Target, an EDD domain protein of the DegV family from Eubacteriales: MAVKILTDSTSYLKEQIREELDIRMVSLNIAFEDESIREMDIDNDSFYSKMALKGIPTSSQPAVGELYDAMLKVVEKGDDLCCIFLSSEMSGTLATGELVKEMILEKHPEARIEIIDSRSNCMQLGFAVISAARAAKEGKAIEAVNRKGYGLTKKLSFMF

Starting binder, a 124-residue nanobody: EVQLVESGGGLVRAGGSLRLSCAASLRISGYRGLLMGWFRQDPGKEREFVAAIEWSDGSTSYPDSVKGRFTISKDNARNAVYLQMNNLKPEDTAVYYCAVGVLRTNGEFAPPYWGQGTQVTVSS

Predicted structure:
């Protein structure tokens, strides 16, 4: 039994560090008026070309089914799950995670799943995720891993 | 906890119509990719898919056994779905269950939440 870390694409963690720290990531979607694209599927040149033609896009939370499959894969292996997502004030991603957690617990009532509102994005979210992932890689229990995820969030709340 | 409350079942003669309703405690429009739908079950048999609606785009799905006779619709303000059942046949007799679930990445509808069911009986 291990602790696995899941975050979203707004953490901007590059593939290399995700591989080194065994970090799972789900994608938010980037929406222009006429199309919606998974953030992780966008190459940079295509994205900037679309912005130049179509303006600044909006973002939206991951599909419930995509998040469900990602979280279920961890739980089915008997691992504990620590999810750290961008601020609930910026996206419905956290609420989606809470719904998916409830769905999984109906069939897997013994599962240990934590959903952490980082109240941040980008580098601040990325630091919380890296800190939790290092604790998990060192073999720490879910409670210690969760404290790392919450610790950066608590510090940011103090600064405001 | 998600709760689903069905209503509108009853006894009707063959060829008649009924309208089932289901209200959810979960605000369905706040999520991407949730589906609501209806299943039915005869005693001793597995639940049979009847209808589903994708909340975000309104697309609907039906098996051939009810296509053209049953229509599913949604009401965002009431957080509810309806099943209009026309030209009812005795073989439509069953307990009808409302369901909320996800469309998985493999295309499977996986409803983890069920209502308690409402009886529909169609007499000859």
């Amino acid at each position: 039994m291990a602790v696995k870390i899941l975050t979203d694409s707004t953490s901007y963690l590059k593939e290399q560090i995700r591989e080194e720290l065994d970090i799972r990531m789900v994608s938010l979607n980037i929406a222009f008026e006429d199309e919606s694209i998974r953030e992780m599927d966008i190459d940079n040149d295509s994205f900037y070309s679309k912005m130049a033609l179509k303006g600044i896009p909006t973002s939206s939370q991951p599909a419930v089914g995509e998040l469900y499959d990602a979280m279920l894969k961890v739980v089915e292996k008997g691992d504990d799950l620590c999810c750290i997502f961008l601020s609930s004030e910026m996206s419905g991603t956290l609420a989606t995670g809470e719904l998916v957690k409830e769905m999984i617990l109906e069939k897997h009532p013994e599962a240990r799943i934590e959903i952490i509102d980082s109240r941040s994005n980008c580098m601040q979210l990325g630091f919380a995720v890296i800190s939790a992932a290092r604790a998990a890689k060192e073999g720490k229990a879910i409670e210690a891993v969760n404290r790392k995820g919450y610790g950066l969030t608590k510090k940011l709340s103090f600064m405001f | 906890e998600v709760q689903l409350v069905e209503s509108g079942g009853g006894l009707v003669r063959a060829g008649g119509s009924l309208r089932l309703s289901c209200a959810a405690s979960l605000r369905i429009s706040g999520y991407r990719g949730l589906l609501m739908g209806w299943f039915r079950q005869d005693p001793g048999k597995e639940r049979e898919f009847v209808a589903a609606i994708e909340w975000s785009d309104g697309s609907t799905s039906y098996p051939d056994s009810v296509k053209g006779r049953f229509t599913i619709s949604k009401d965002n303000a009431r957080n509810a779905v309806y099943l209009q059942m026309n030209n009812l046949k005795p073989e439509d007799t069953a307990v009808y269950y409302c369901a909320v679930g996800v469309l998985r990445t493999n295309g499977e509808f996986a409803p983890p939440y069920w209502g308690q069911g409402t009886q529909v009986t169609v007499s000859s």

The site comprised two helical stretches of the target, Val64 to Leu72 and Ala95 to Glu106, plus the adjoining Ser60 to Ala63. It offered nonpolar side chains (Val64, Tyr68, Leu99, Met103) and acidic ones (Glu66, Asp69, Glu102, Glu106), which the nanobody met mainly through CDR1 and CDR3. Numbering is sequential along each chain, not by an antibody scheme. All structures and binding outcomes here were computed, not measured. Each variant was built on, and compared with, the best design so far, the incumbent.

G30N/Y31N/P112W left predicted binding about unchanged. In CDR1, Gly30's backbone hydrogen bond to target Gln61 vanished. Tyr31 had lain against target Val64, Ala95, Thr96 and Leu99; Asn31 kept only Val64 but hydrogen-bonded to Gln61 and Thr96. In CDR3, Trp112 retained proline's contact with target Met103, reached Leu99 and Glu102, and hydrogen-bonded to Glu106. Binder Glu1, Leu26 and Tyr113 lost contacts, so gains and losses may have cancelled.

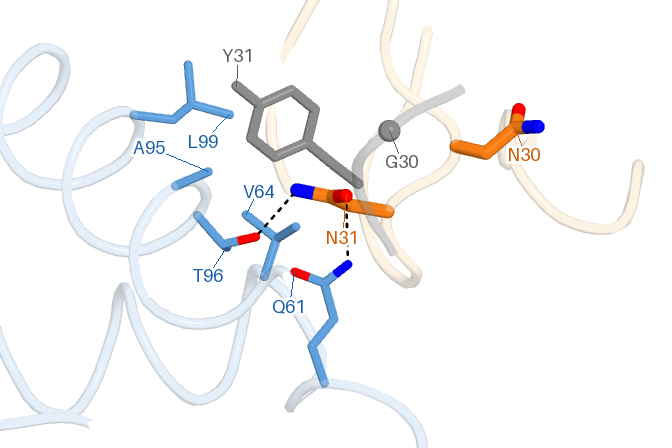
Y31N and G30N beside target Gln61, Val64, Thr96 and Leu99, with old side chains gray, new ones orange and target residues blue. Dashes in these pictures mark polar contacts in a single prediction; only those that persist from model to model count as bonds in the text.

T105R made binding far less likely, by the model. Thr105 in CDR3 had touched target Glu66 and Asp69, hydrogen-bonding to Asp69 through both backbone and side chain. With arginine, no reliable complex emerged. A positive charge might seem suited to these acids, but the long side chain probably could not reproduce threonine's short-range geometry.

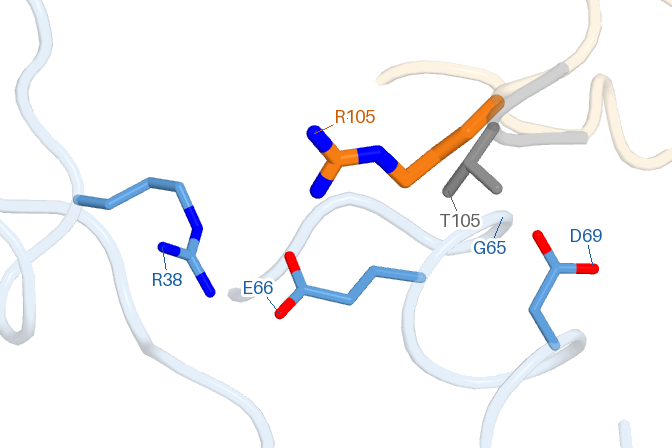
T105R with target Arg38, Gly65, Glu66 and Asp69.

L26F had little effect on predicted binding. Leu26 in CDR1 had rested on target Leu99, whereas the aromatic ring found no lasting partner. Binder Glu1 lost its hydrogen bond to target Glu102, and Tyr113 gained one to the target's Met103 backbone. The leucine contact appeared dispensable.

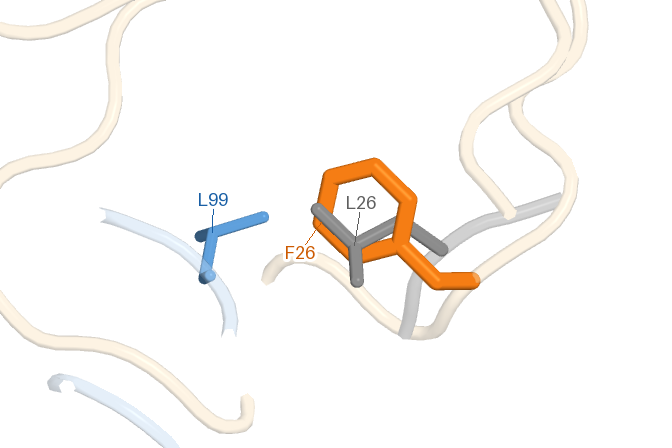
L26F with target Leu99.

With G30S/L34G/V102L, predicted binding was much weaker. The model could not place the binder with confidence. In the incumbent, Leu34 in CDR1 covered target Val64 and Leu99, and Val102 in CDR3 covered Val64, Tyr68 and Met103. Removing the Leu34 side chain could have left a cavity, and serine could have restricted the backbone at Gly30, but no edit was isolated.

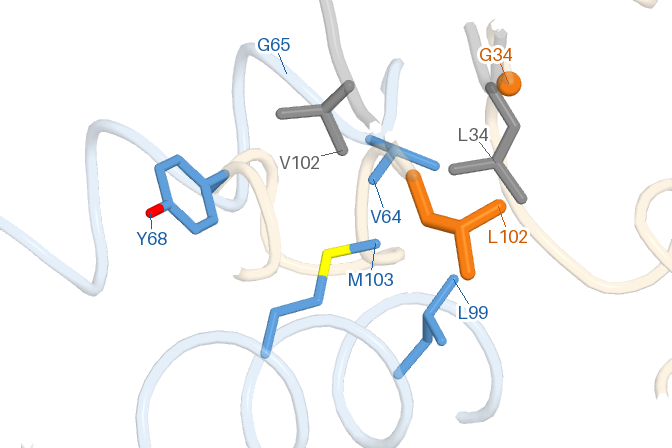
V102L and L34G overlaid on the incumbent's pose, near target Val64, Tyr68, Leu99 and Met103.

V102T/T105S/P112N, all in CDR3, was predicted to destabilize the complex severely. No dependable binding mode remained. Two residues that had touched target Met103, Val102 and Pro112, became polar, while Thr105 kept a hydroxyl but lost its methyl group. Poorer nonpolar packing was a plausible cause.

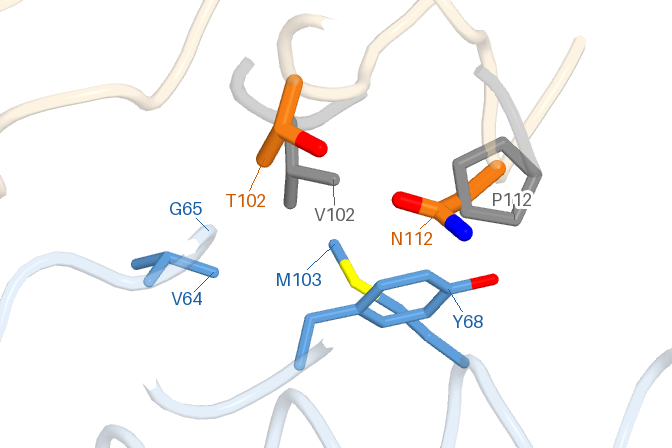
V102T and P112N overlaid on the incumbent's pose, near target Val64, Tyr68 and Met103.

Y31F/V102T/T105I was far less likely to bind, by the model. Its placement was too uncertain to assign contacts. Binder residue 31 lost its hydroxyl, residue 102 gained one in nonpolar surroundings, and isoleucine at 105 could not offer target Asp69 a side-chain hydrogen bond. Either CDR3 edit might have been costly.

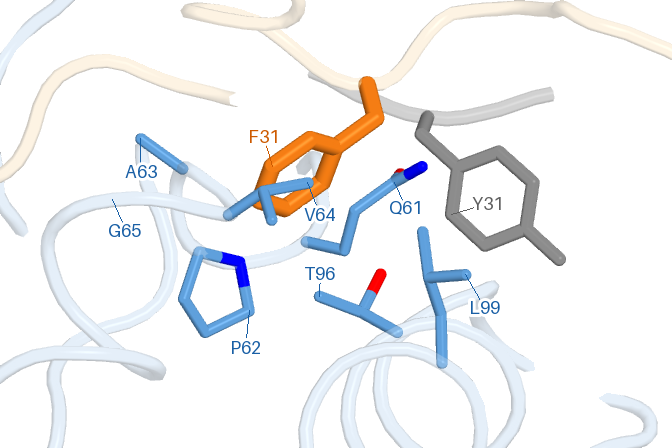
Y31F overlaid on the incumbent's pose, near target Gln61, Val64, Thr96 and Leu99.

After L34M, predicted binding was essentially the same. The flexible methionine in CDR1 preserved leucine's contacts with target Val64 and Leu99 and extended to Met103. It evidently suited this nonpolar surface, although the longer reach brought no clear benefit.

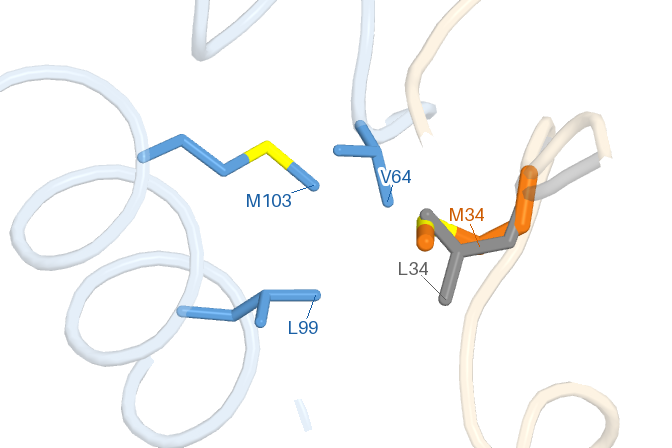
L34M with target Val64, Leu99 and Met103.

L34Y/L103P/N106W sharply weakened predicted binding. No credible complex was obtained. In CDR3, Leu103 and Asn106 had only grazed target Gly65 and Asp69, respectively, so they had few contacts to lose. Proline may have distorted the loop, or the large rings at 34 and 106 may not have fitted.

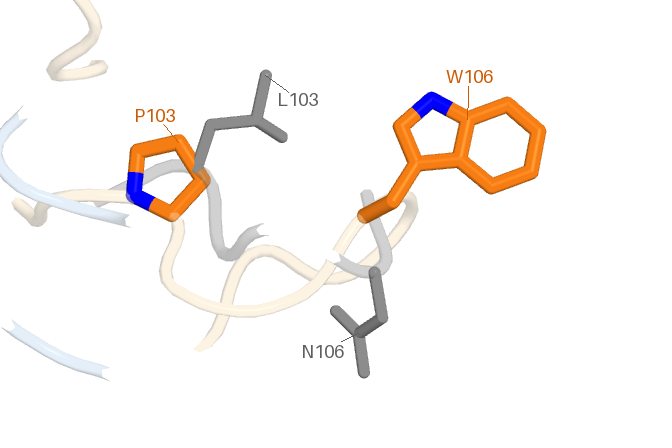
N106W and L103P overlaid on the incumbent's pose, with no target residue near enough to draw.

Y31F/D57G/A110V was about as likely to bind as the incumbent, by the model. Phe31 kept all of tyrosine's packing partners, suggesting that the hydroxyl was unnecessary. Position 57 in CDR2 had no persistent target contact with either residue, and Val110 in CDR3 added one with target Tyr68.

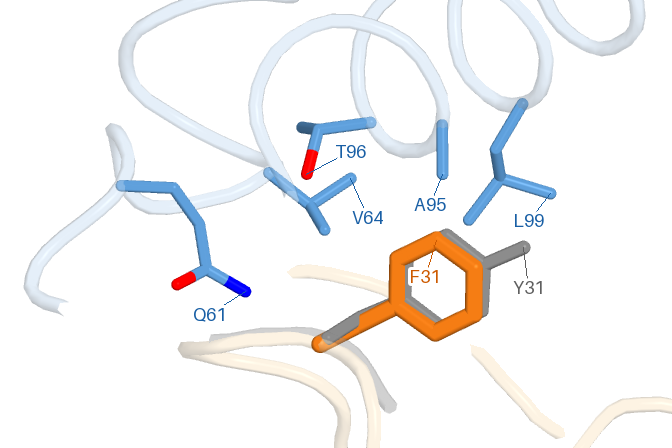
Y31F with target Gln61, Val64, Ala95, Thr96 and Leu99.

R32I was predicted to leave the complex about equally stable. Arg32 in CDR1 had lain against target Gln61 and hydrogen-bonded to its backbone. Isoleucine gave up that bond but touched both Gln61 and Ala63, and the backbone-to-backbone bond with Val64 survived. Binder Tyr31 lost contact with target Ala95. Position 32 did not seem to need a charge.

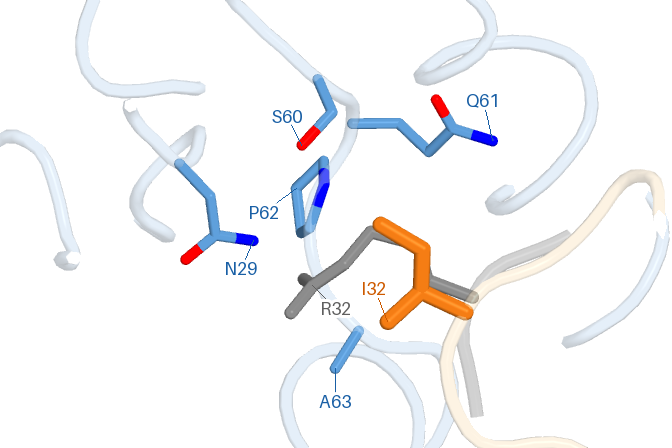
R32I with target Ser60, Gln61, Pro62 and Ala63.

R32S/T105E/N106K weakened predicted binding. The small Ser32 retained only the backbone bond to target Val64. Glu105 lost threonine's hydrogen bonds and merely brushed target Asp69, while Lys106 made no stable contact. Repulsion between the two acids and reduced packing in CDR1 could both have contributed.

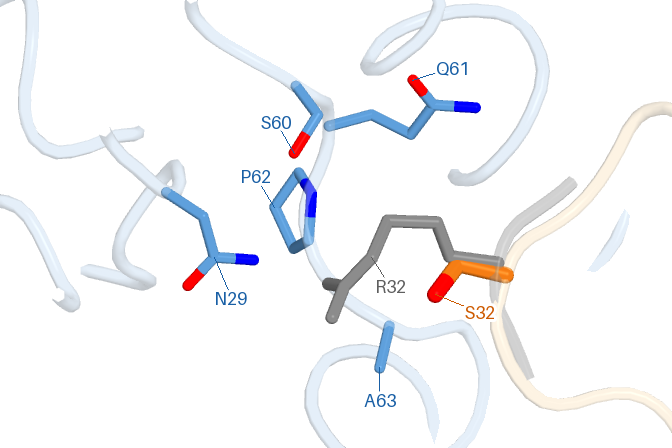
R32S with target Ser60, Gln61, Pro62 and Ala63.

For L34M/L103F/R104K, predicted binding was far weaker. The model settled on no trustworthy arrangement. Arg104 in CDR3 had lain against target Tyr68 and formed a salt bridge with Asp69; lysine kept the charge but lacked the flat, multi-donor guanidinium group. Since L34M alone was tolerated, suspicion fell on this edit or the bulkier Phe103.

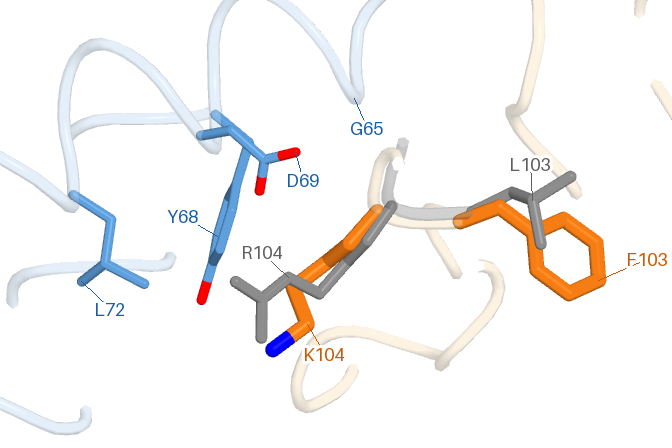
R104K and L103F with target Gly65, Tyr68, Asp69 and Leu72.

I28L/R32I/V102L strengthened predicted binding and became the incumbent. Position 28 in CDR1 had no regular target partner before or after. Ile32 again touched target Gln61 and Ala63, and Leu102 covered the same Val64, Tyr68 and Met103 as valine. Binder Glu1 and Tyr113 lost their hydrogen bonds to target Glu102, and Tyr113 left Leu99. Leucine may have filled its space better, but the contacts did not explain the gain. R32I alone had been neutral, and V102L had appeared in a much poorer variant, so no single edit could be credited.

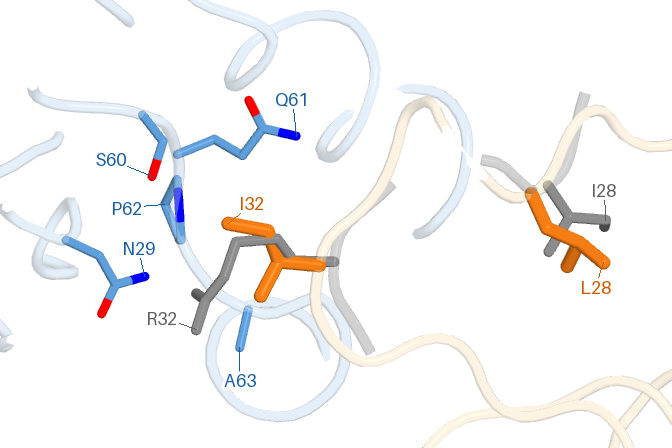
R32I and I28L with target Ser60, Gln61, Pro62 and Ala63.

L103I/R104Q/T105L was predicted to destabilize the complex greatly. The binder could no longer be positioned reliably. Neutral glutamine could not form Arg104's salt bridge, and leucine lacked Thr105's hydroxyl. Stripping both interactions from target Asp69 was the likeliest explanation, though the edit at 103 could also have mattered.

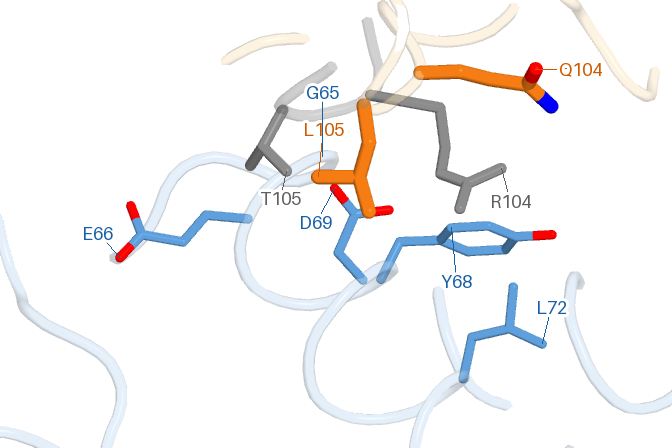
T105L and R104Q overlaid on the incumbent's pose, near target Glu66, Tyr68 and Asp69.

N106T was more likely to bind, by the model, and was carried forward. In the incumbent, Asn106 had no consistent target contact, and threonine only skimmed Asp69. Elsewhere in CDR3, Pro111 gained contact with target Met103 and Tyr113 hydrogen-bonded to Glu106, while Thr105 left Glu66. The branched side chain may have acted indirectly, by adjusting the loop's shape.

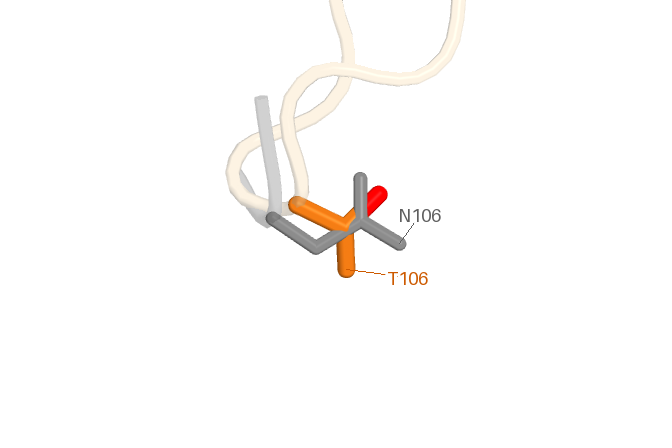
N106T, with no target residue near enough to draw.

With Y31I/L34I/L103I, predicted binding was weaker. Tyr31 had covered target Val64, Thr96 and Leu99, and Leu34 had covered Val64 and Leu99; both isoleucines reached only Val64. Residue 103 still just grazed target Gly65, and binder Pro111 lost Met103. Uncovering Leu99 from both CDR1 positions at once may have been the cost: isoleucine was nonpolar too, but apparently the wrong shape.

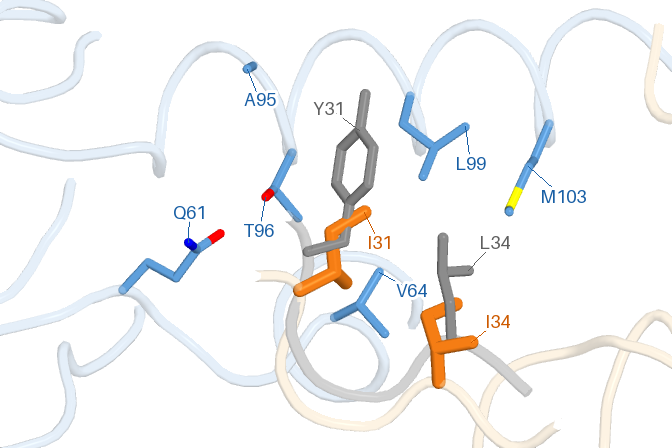
Y31I and L34I with target Val64, Thr96, Leu99 and Met103.

The best design carried I28L/R32I/V102L/N106T and was predicted to bind more strongly than the start, with a moderately confident interface.

Its sequence: EVQLVESGGGLVRAGGSLRLSCAASLRLSGYIGLLMGWFRQDPGKEREFVAAIEWSDGSTSYPDSVKGRFTISKDNARNAVYLQMNNLKPEDTAVYYCAVGLLRTTGEFAPPYWGQGTQVTVSS

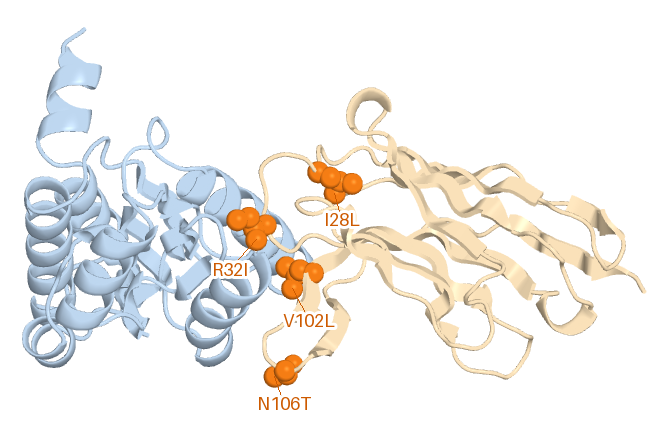
The whole final complex, with the target pale blue, the binder pale orange and side chains differing from the start as orange spheres.

The predictions favored nonpolar cover for target Val64, Tyr68, Leu99 and Met103. On the binder, that meant tyrosine or phenylalanine at 31, leucine or methionine at 34, and leucine or valine at 102, although asparagine at 31 was tolerated alongside other edits. Position 32 bonded to target Val64 through its backbone and accepted either arginine or isoleucine against Gln61.

At target Asp69, the predictions favored the salt bridge from binder Arg104 and the hydrogen bonds from Thr105, with threonine at 106 seemingly supporting the loop. Every variant that replaced Arg104 or Thr105 had weaker predicted binding, though only T105R was tested alone. On the evidence of combined edits, the predictions also argued against threonine at 102, glycine or tyrosine at 34, paired isoleucines at 31 and 34, and replacing the binder's Leu103. Additional contacts alone did not ensure stronger predicted binding.